# A nanobody on a transferase surface, one change at a time

The surface covered here belongs to leucyl/phenylalanyl-tRNA–protein transferase from Paracoccaceae, an enzyme that adds leucine or phenylalanine to the N-terminus of certain proteins. The sequence shown may be only one domain of it.

Target sequence: APLARLYAQLHRAGHAHAVDVRYDGAFAGGIFGVTLGAAFFGESMMSARTNGSKMALLWISSHLARCGFTLFDTQFLTPHLQRMGGLEIPRADYRLMLADALSRRADLSSHPLPTAGQLWQEITQTS

The site combines several pieces of the target. One helical stretch offers Lys54, Met55, Leu58, Ser61, Ser62, Leu64 and Ala65, with Phe69 and Phe72 close by. A second, near the C-terminus, offers Trp120, Ile123, Thr124 and Thr126, followed by Ser127 in a loop. Pro2, Leu3, Leu6 and Tyr23 add a greasy patch, and the loop from Gly85 to Arg91 forms another edge. Much of this surface is hydrophobic, but it also has exposed backbone that can form hydrogen bonds.

The binder is a nanobody, a single antibody domain that usually grips its target through three loops, CDR1, CDR2 and CDR3. Residues are numbered sequentially along each chain, not by an antibody scheme.

Starting binder sequence: QVQLVETGGGSVQAGDSLTLSCAASERILGAVFIGWYRQVPGKEREPVAALNVIMGGTNYADSVEGRFTISRDNAKNTMYLRMSSLKPEDTAVYYCAATALGEDLDFTDYWGQGTQVTVSS

In silico complex, binder last:
């Protein structure tokens, strides 16, 4: 099954993080960003396979939630998200949410990345 | 298969409020993003509001920030766009949309047929 061929890895250098998604061992897509407090700031995305970057986005979204992050800032990803049907939207209460997230602590290493199967189960349960 | 149907559009005066509804014919398995888009004739369809089903966050276009609110009622398979303080520049055809991931790793986009909102000065 296609989901059994997917896996993701988290790469960390200080506050910088990248999620790599691979399909049958080959790079499919990724997302790179930085953390501060309980906020993650997405900096760039890339896709080498159809939907690779969308999968990376879903993977990091699930992982952020599992690790207790409260803000996923996608402002720097906006042109890429728009080409993929995503949205470039600041939230009405962004400054308050940012201040709150910066006052908290969260760590992307506090939990392992979900497996592809765990990600699929989460998506189907919350959709 | 799954069909999205928008209702609630119409003609109103500047400053008025409207709530758009988008009913799905059945639960969309694998939905990861849901949202509203709008299109003015002669221009490209633009995003208005989105809900990230996985992370739980909502996002809005700068032009509607503070005036529009996206929400959903899972029990009714329905999402909403509450629009307040409407301006003539909000005049457009509004579309609801959902993006779902299938087990085949393909993403499927579902679109409604659109509902007209006209705001007179």
């Amino acid at each position: 099954a296609p989901l059994a061929r997917l896996y993701a890895q988290l790469h960390r250098a200080g506050h910088a993080h990248a999620v790599d998604v691979r399909y049958d061992g080959a790079f499919a897509g990724g997302i790179f960003g930085v953390t501060l407090g309980a906020a993650f700031f997405g900096e760039s995305m890339m896709s080498a396979r159809t939907n690779g970057s969308k999968m990376a986005l879903l993977w990091i979204s699930s992982h952020l939630a599992r690790c207790g992050f409260t803000l996923f800032d996608t402002q720097f990803l906006t042109p890429h998200l728009q080409r993929m049907g995503g949205l470039e939207i600041p939230r009405a209460d962004y400054r308050l949410m940012l201040a709150d997230a910066l006052s908290r602590r969260a760590d992307l290493s506090s939990h392992p990345l979900p497996t592809a199967g765990q990600l699929w189960q989460e998506i189907t349960q919350t959709s | 298969q799954v069909q999205l149907v928008e209702t609630g559009g119409g003609s109103v005066q500047a400053g008025d409020s409207l709530t758009l509804s988008c009913a799905a014919s059945e639960r969309i398995l694998g939905a990861v993003f849901i949202g509203w888009y709008r299109q003015v004739p002669g221009k490209e369809r633009e995003p208005v509001a989105a809900l990230n089903v996985i992370m739980g966050g909502t996002n809005y276009a700068d032009s509607v920030e503070g005036r529009f609110t996206i929400s959903r009622d899972n029990a009714k398979n329905t999402m909403y766009l509450r629009m307040s303080s409407l301006k003539p520049e909000d005049t457009a055809v509004y579309y609801c949309a959902a993006t779902a991931l299938g087990e085949d790793l393909d993403f499927t986009d579902y679109w409604g047929q659109g509902t007209q909102v006209t705001v007179s000065s």

In the starting model, CDR1 lay near the C-terminal end of the target, CDR2 reached toward Ser61, Leu64 and Ala65, and CDR3 ran across Trp120, Met55 and the patch around Leu3. The structures are predicted, and every effect on binding is likewise a computed judgment, drawn from how a structure prediction model rated the interface, not a laboratory measurement.

Each mutant below was compared with the template, meaning the best design so far.

## Trial 1: Glu103 to Leu

Glu103 sits in CDR3, where it packed against the target's Trp120. This change replaced a negatively charged side chain with a hydrophobic one of similar length.

Glu103 to Leu, compared with the template, was predicted to reduce affinity for the target, so the starting design remained the template. The model did not settle on a reliable placement for Leu103, so the contacts cannot explain the result. Loss of the negative charge is one possible reason.

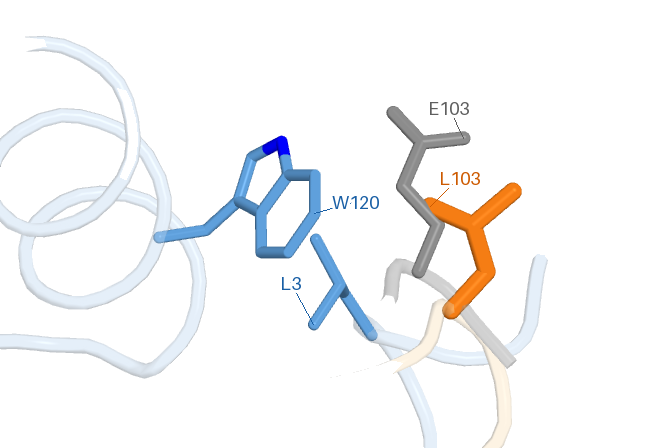
Close-up of Glu103 to Leu, with the old side chain in gray, the new one in orange, and the target's Leu3 and Trp120 in blue. These views use one predicted model apiece and draw its polar contacts as dashes; only those that persist from model to model count as bonds in the text.

## Trial 2: Gly102 to Ser

Gly102, the neighboring CDR3 residue, made only glancing contact with the target's Trp120. Serine adds a small polar side chain.

The predicted annotation for Gly102 to Ser was affinity-enhancing, and the change was carried into the template. Ser102 still only grazed Trp120, so the contacts do not account for the gain. Serine is less flexible than glycine, and a steadier loop may have helped.

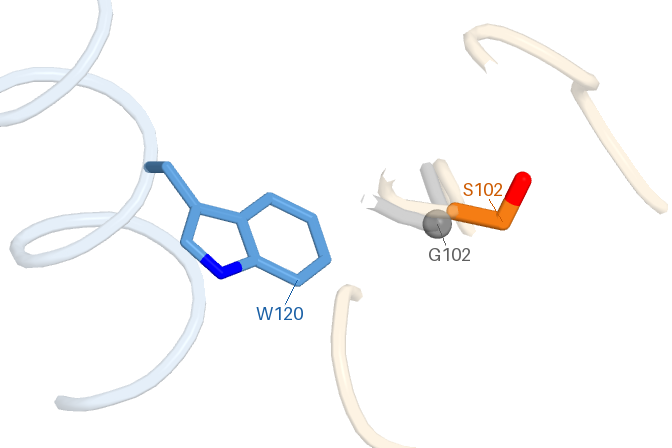
Close-up of Gly102 to Ser beside the target's Trp120.

## Trial 3: Ile34 to Val

Ile34 lies at the end of CDR1 and had no steady contact with the target. Valine is also hydrophobic and branched, but slightly smaller.

Our model estimated that Ile34 to Val did not change binding, and the template stayed as it was. Val34 had no steady target contact either. Elsewhere, the side chain of the binder's Tyr37 formed a hydrogen bond to the backbone of the target's Gly85, with no predicted benefit overall. So mild a change, away from the target, might be expected to matter little.

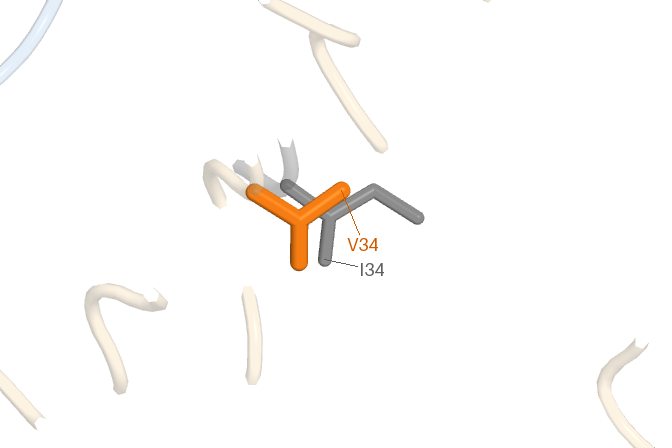
Close-up of Ile34 to Val, where no target residue is close enough to be drawn.

## Trial 4: Asp109 to Phe

Asp109 is near the end of CDR3 and, in this template, made no steady target contact. The change exchanged a small, charged side chain for a large aromatic one.

When Asp109 to Phe was introduced, the modelled complex with the target was weaker, and the template was kept. Phe109 only brushed the target's Met84. Other contacts appeared: the backbone of Ala31 hydrogen-bonded to Ser127, Phe33 packed on Gly86, and Ile54 packed on Leu58. These did not offset the predicted loss. A likely reason is that the bulky ring found no settled place against the target.

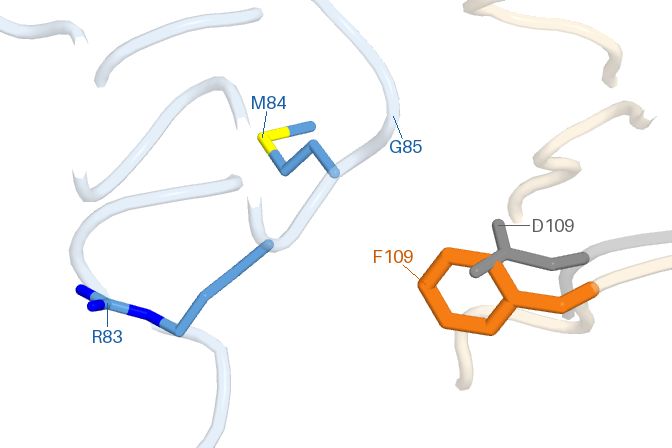
Close-up of Asp109 to Phe near the target's Arg83, Met84 and Gly85.

## Trial 5: Ile28 to Ala

Ile28, in CDR1, lightly touched the target's Ser127. Alanine keeps the hydrophobic character but removes most of the side chain.

For the binder in complex with the target, the Ile28 to Ala variant was predicted to be an affinity-reducing change, and the template did not move. Ala28 had no steady target contact, and the neighboring Leu29 no longer packed on Thr124. The larger isoleucine may have helped to hold this part of CDR1 in place.

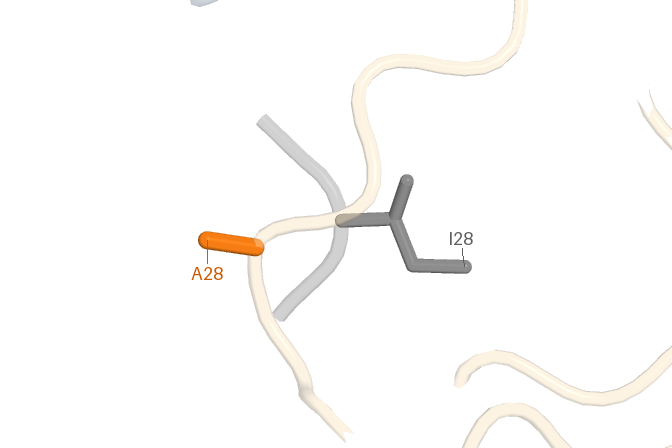
Close-up of Ile28 to Ala, where no target residue is close enough to be drawn.

## Trial 6: Leu101 to Met

Leu101, in CDR3, packed on the target's Met55 and Trp120. Methionine is also hydrophobic, but it is longer and unbranched.

Leu101 to Met, compared with the template, was predicted to enhance affinity for the target, and it joined Ser102 in the template. Met101 kept the contacts with Met55 and Trp120 and added Ile123. The longer side chain probably reached more of the greasy surface.

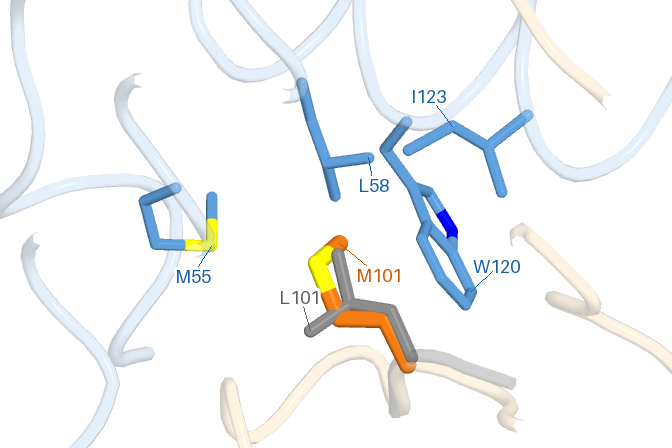
Close-up of Leu101 to Met among the target's Met55, Leu58, Trp120 and Ile123.

## Trial 7: Thr99 to Glu

Thr99, at the start of CDR3, made slight contact with the target's Met84. Glutamate brought a longer side chain and a negative charge.

The predicted annotation for Thr99 to Glu was affinity-neutral, so the template was unchanged. Glu99 formed a salt bridge with the target's Lys54, yet no gain was predicted. Charged groups must give up some water to pair, and that cost may have balanced the attraction.

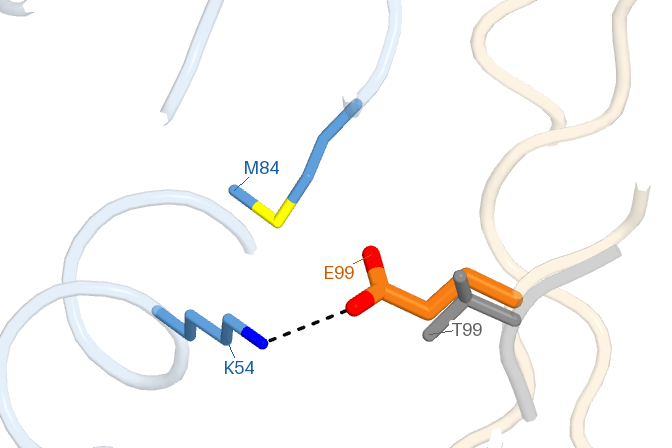
Close-up of Thr99 to Glu near the target's Lys54 and Met84.

## Trial 8: Phe107 to Gln

Phe107, in CDR3, packed against the target's Asn51, Lys54, Met55 and Leu58. Glutamine replaced its aromatic ring with a polar, uncharged side chain.

Our model estimated that Phe107 to Gln strongly diminished binding, and the template was retained. Gln107 had no dependable predicted position, so its new contacts cannot be read. The loss of a large hydrophobic surface is the likely reason.

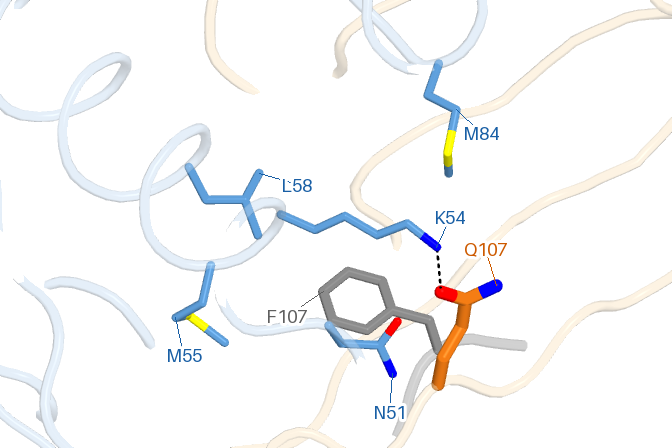
Close-up of Phe107 to Gln near the target's Asn51, Lys54, Met55, Leu58 and Met84.

## Trial 9: Gly30 to Arg

Gly30, in CDR1, formed a hydrogen bond from its own backbone to the target's Ser127. Arginine added a long, positively charged side chain where there had been none.

When Gly30 to Arg was introduced, the modelled complex with the target was much weaker, and the template stayed in place. Arg30 kept the backbone hydrogen bond and packed on Trp120, Ile123 and Thr124, while the binder's Asp106 hydrogen-bonded to Asn51. However, Leu29 lost Thr124, Val53 lost Thr126, and the binder's Met55 lost Ser61. The large side chain may have crowded its neighbors out of their places.

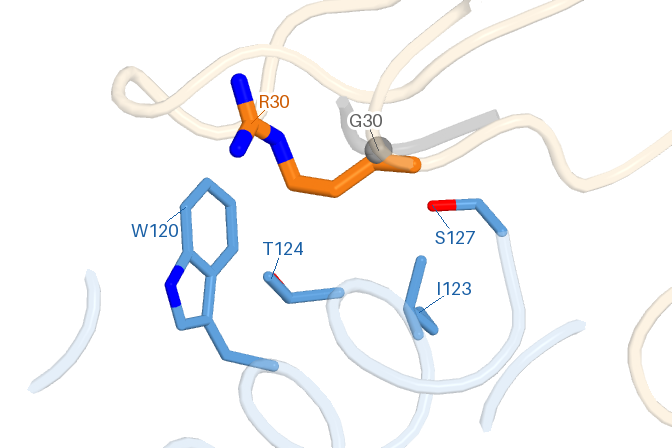
Close-up of Gly30 to Arg near the target's Trp120, Ile123, Thr124 and Ser127.

## Trial 10: Arg27 to Leu

Arg27, in CDR1, used its side chain to hydrogen-bond to the backbone of the target's Thr124 and Ser127. Leucine is hydrophobic and cannot form such bonds through its side chain.

For the binder in complex with the target, the Arg27 to Leu variant was predicted to be an affinity-reducing change, and the template was not replaced. Leu27 merely skimmed Ser127. Ala50 packed on Leu87 and Glu65 on Ala92, but these contacts did not make up the difference. The missing hydrogen bonds are the likely reason.

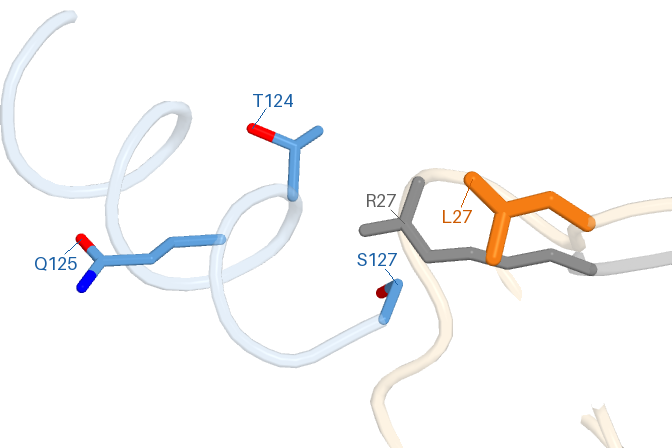
Close-up of Arg27 to Leu near the target's Thr124, Gln125 and Ser127.

## Trial 11: Arg27 to Tyr

The same arginine, with the same hydrogen bonds to the backbone of Thr124 and Ser127, was now exchanged for tyrosine, an aromatic residue that can still hydrogen-bond.

Arg27 to Tyr, compared with the template, was predicted to reduce affinity for the target, so the template held. Tyr27 kept a side-chain hydrogen bond to the backbone of Thr124 and packed on Ser127, but it lost the hydrogen bond there. Partial replacement of arginine's polar contacts was probably not enough.

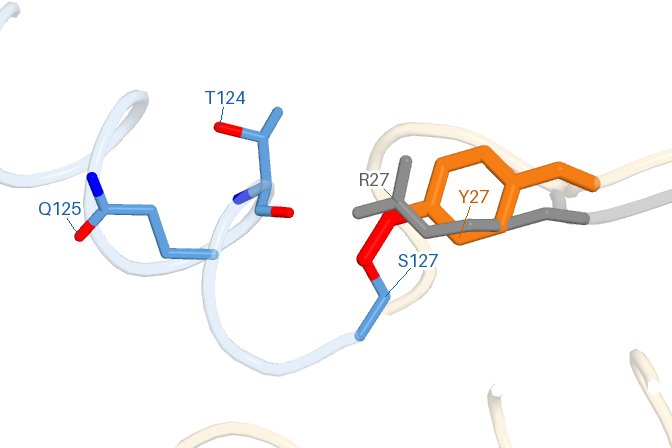
Close-up of Arg27 to Tyr near the target's Thr124, Gln125 and Ser127.

## Trial 12: Glu103 to His

In the current template, Glu103 packed on the target's Leu3 as well as Trp120. Histidine replaced its negatively charged group with an aromatic ring that is polar.

The predicted annotation for Glu103 to His was affinity-reducing, and the template carried on unaltered. His103 packed on the same two residues, so the contacts do not explain the drop. As with leucine here, the negative charge was gone, which may matter.

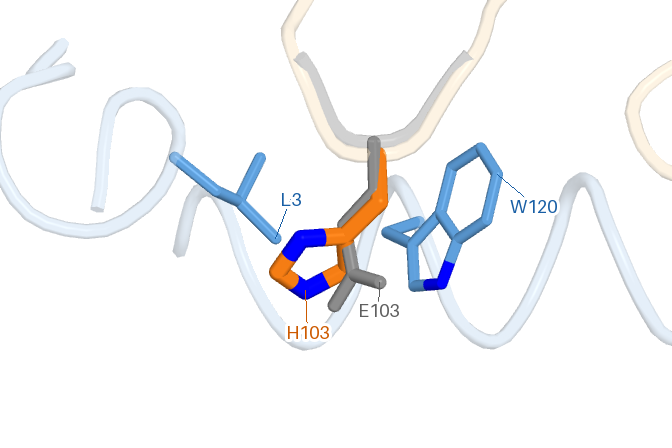
Close-up of Glu103 to His beside the target's Leu3 and Trp120.

## Trial 13: Arg27 to Gln

Arg27 still joined the backbone of Thr124 and Ser127 through its side chain. Glutamine is polar too, but shorter and uncharged.

Our model estimated that Arg27 to Gln diminished binding, and arginine stayed in the template. Gln27 hydrogen-bonded to the backbone of Ser127 and packed on that residue, but lost Thr124. The backbone of Ala31 gained a hydrogen bond to Ser127. Glutamine's shorter reach may explain why it did not keep both of arginine's partners.

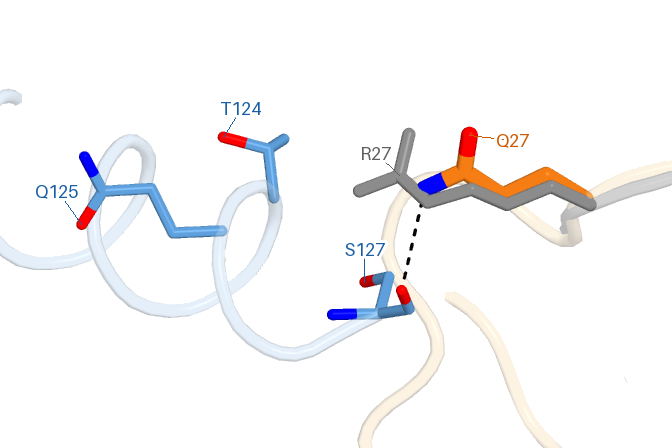
Close-up of Arg27 to Gln near the target's Thr124, Gln125 and Ser127.

## Trial 14: Ile28 to Asp

Ile28 again made only light contact with the target's Ser127. Aspartate is smaller and negatively charged.

When Ile28 to Asp was introduced, the modelled complex with the target was much weaker, and the template was left alone. Asp28 just grazed Thr124. Nearby, Arg27 lost its hydrogen bond to the backbone of Thr124, Leu29 lost its packing on the same residue, and Val53 lost Thr126. Putting a charge in place of a hydrophobic side chain may have disturbed the loop.

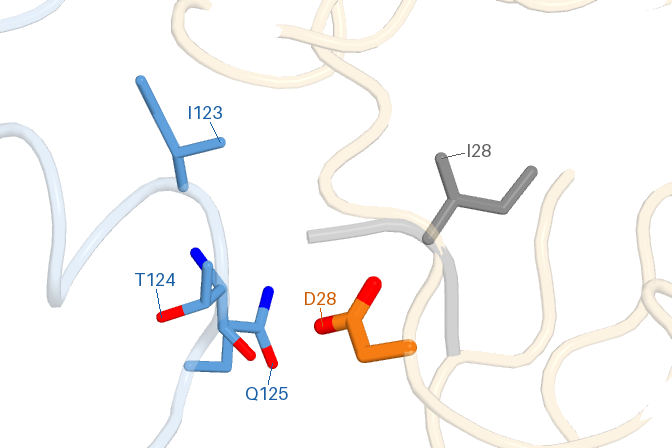
Close-up of Ile28 to Asp near the target's Ile123, Thr124 and Gln125, with the old binder laid onto the new pose.

## Trial 15: Met55 to Phe

The binder's Met55, in CDR2, packed on the target's Ser61, Leu64 and Ala65. Phenylalanine replaced a flexible hydrophobic chain with a rigid aromatic ring.

For the binder in complex with the target, the Met55 to Phe variant was predicted to be a strongly affinity-enhancing change, and it entered the template alongside Ser102 and Met101. Phe55 kept the earlier contacts and added Phe69, Thr70, Leu71 and Phe72. Asp109 also packed on Gly86 and hydrogen-bonded to its backbone through its side chain. The ring's broad hydrophobic surface probably suits this largely greasy area.

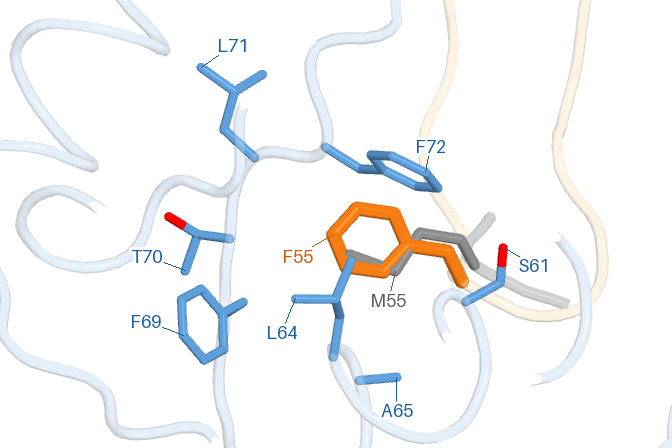
Close-up of Met55 to Phe among the target's Ser61, Leu64, Ala65, Phe69, Thr70, Leu71 and Phe72.

## Trial 16: Glu103 to Arg

Glu103 packed on the target's Leu3 and Trp120. Arginine reversed its charge from negative to positive and lengthened the side chain.

Glu103 to Arg, compared with the template, was predicted to reduce affinity for the target, and the template kept its glutamate. Arg103 held Trp120 but lost Leu3. At the other edge, Pro47 and Ala50 packed on Leu87, while Phe33 lost Ile89, Tyr37 lost its hydrogen bond to the backbone of Glu88, and Pro47 lost Pro90. Like leucine and histidine, arginine lacks the negative charge, which may be what this position needs.

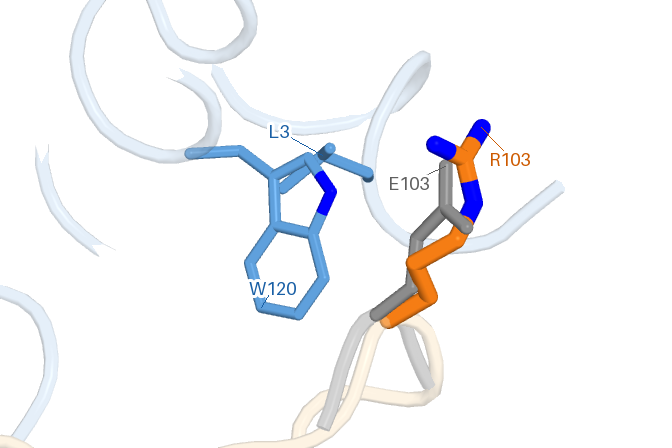
Close-up of Glu103 to Arg beside the target's Leu3 and Trp120.

## The final design

The best design carried three changes from the start: Met55 to Phe, Leu101 to Met and Gly102 to Ser. Together they were predicted to bind far better than the starting nanobody, and the model was confident of the interface.

Final binder sequence: QVQLVETGGGSVQAGDSLTLSCAASERILGAVFIGWYRQVPGKEREPVAALNVIFGGTNYADSVEGRFTISRDNAKNTMYLRMSSLKPEDTAVYYCAATAMSEDLDFTDYWGQGTQVTVSS

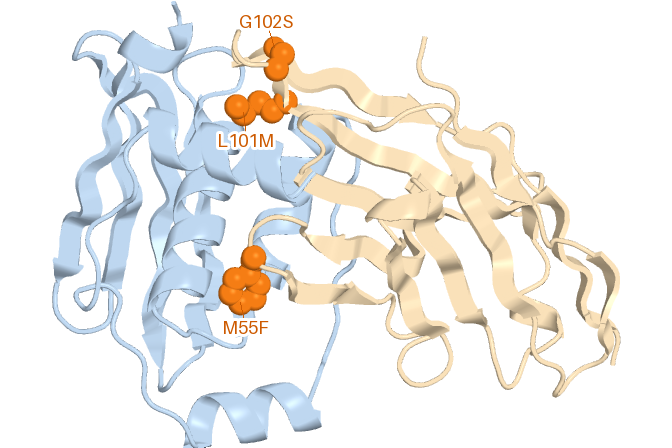
The whole final complex, with the target in pale blue, the binder in pale orange, and the side chains that differ from the start shown as orange spheres.

## What this target wants from a binder

The predictions favor a large aromatic side chain at binder position 55, where phenylalanine covers the hydrophobic area between Ser61 and Phe72. They also favor keeping Phe107 against Asn51, Lys54, Met55 and Leu58, since polar glutamine fared much worse. At position 101, a long, flexible hydrophobic side chain such as methionine suits the surface formed by Met55, Trp120 and Ile123.

At the C-terminal edge, the predictions favor arginine at position 27, hydrogen-bonding to the backbone of both Thr124 and Ser127. Leucine, tyrosine and glutamine each lost at least part of that arrangement. Position 28 favors isoleucine over alanine or aspartate, though its own target contact is slight, and position 30 is best left as glycine rather than given a bulky arginine.

Glutamate is favored at position 103. Leucine, histidine and arginine all fared worse, and the missing negative charge is a plausible but unproven reason. Serine is favored over glycine at position 102, though the contacts do not show why. Aspartate at 109 did better than phenylalanine and, in the final model, meets Gly86. Leu29 and Leu105 also touch the target, but neither was varied, so their importance is untested.

The predictions advise against bulk where the loop has little room, polar replacements for buried aromatics, and counting on a new contact to bring a gain: the salt bridge from Glu99 to Lys54 brought none.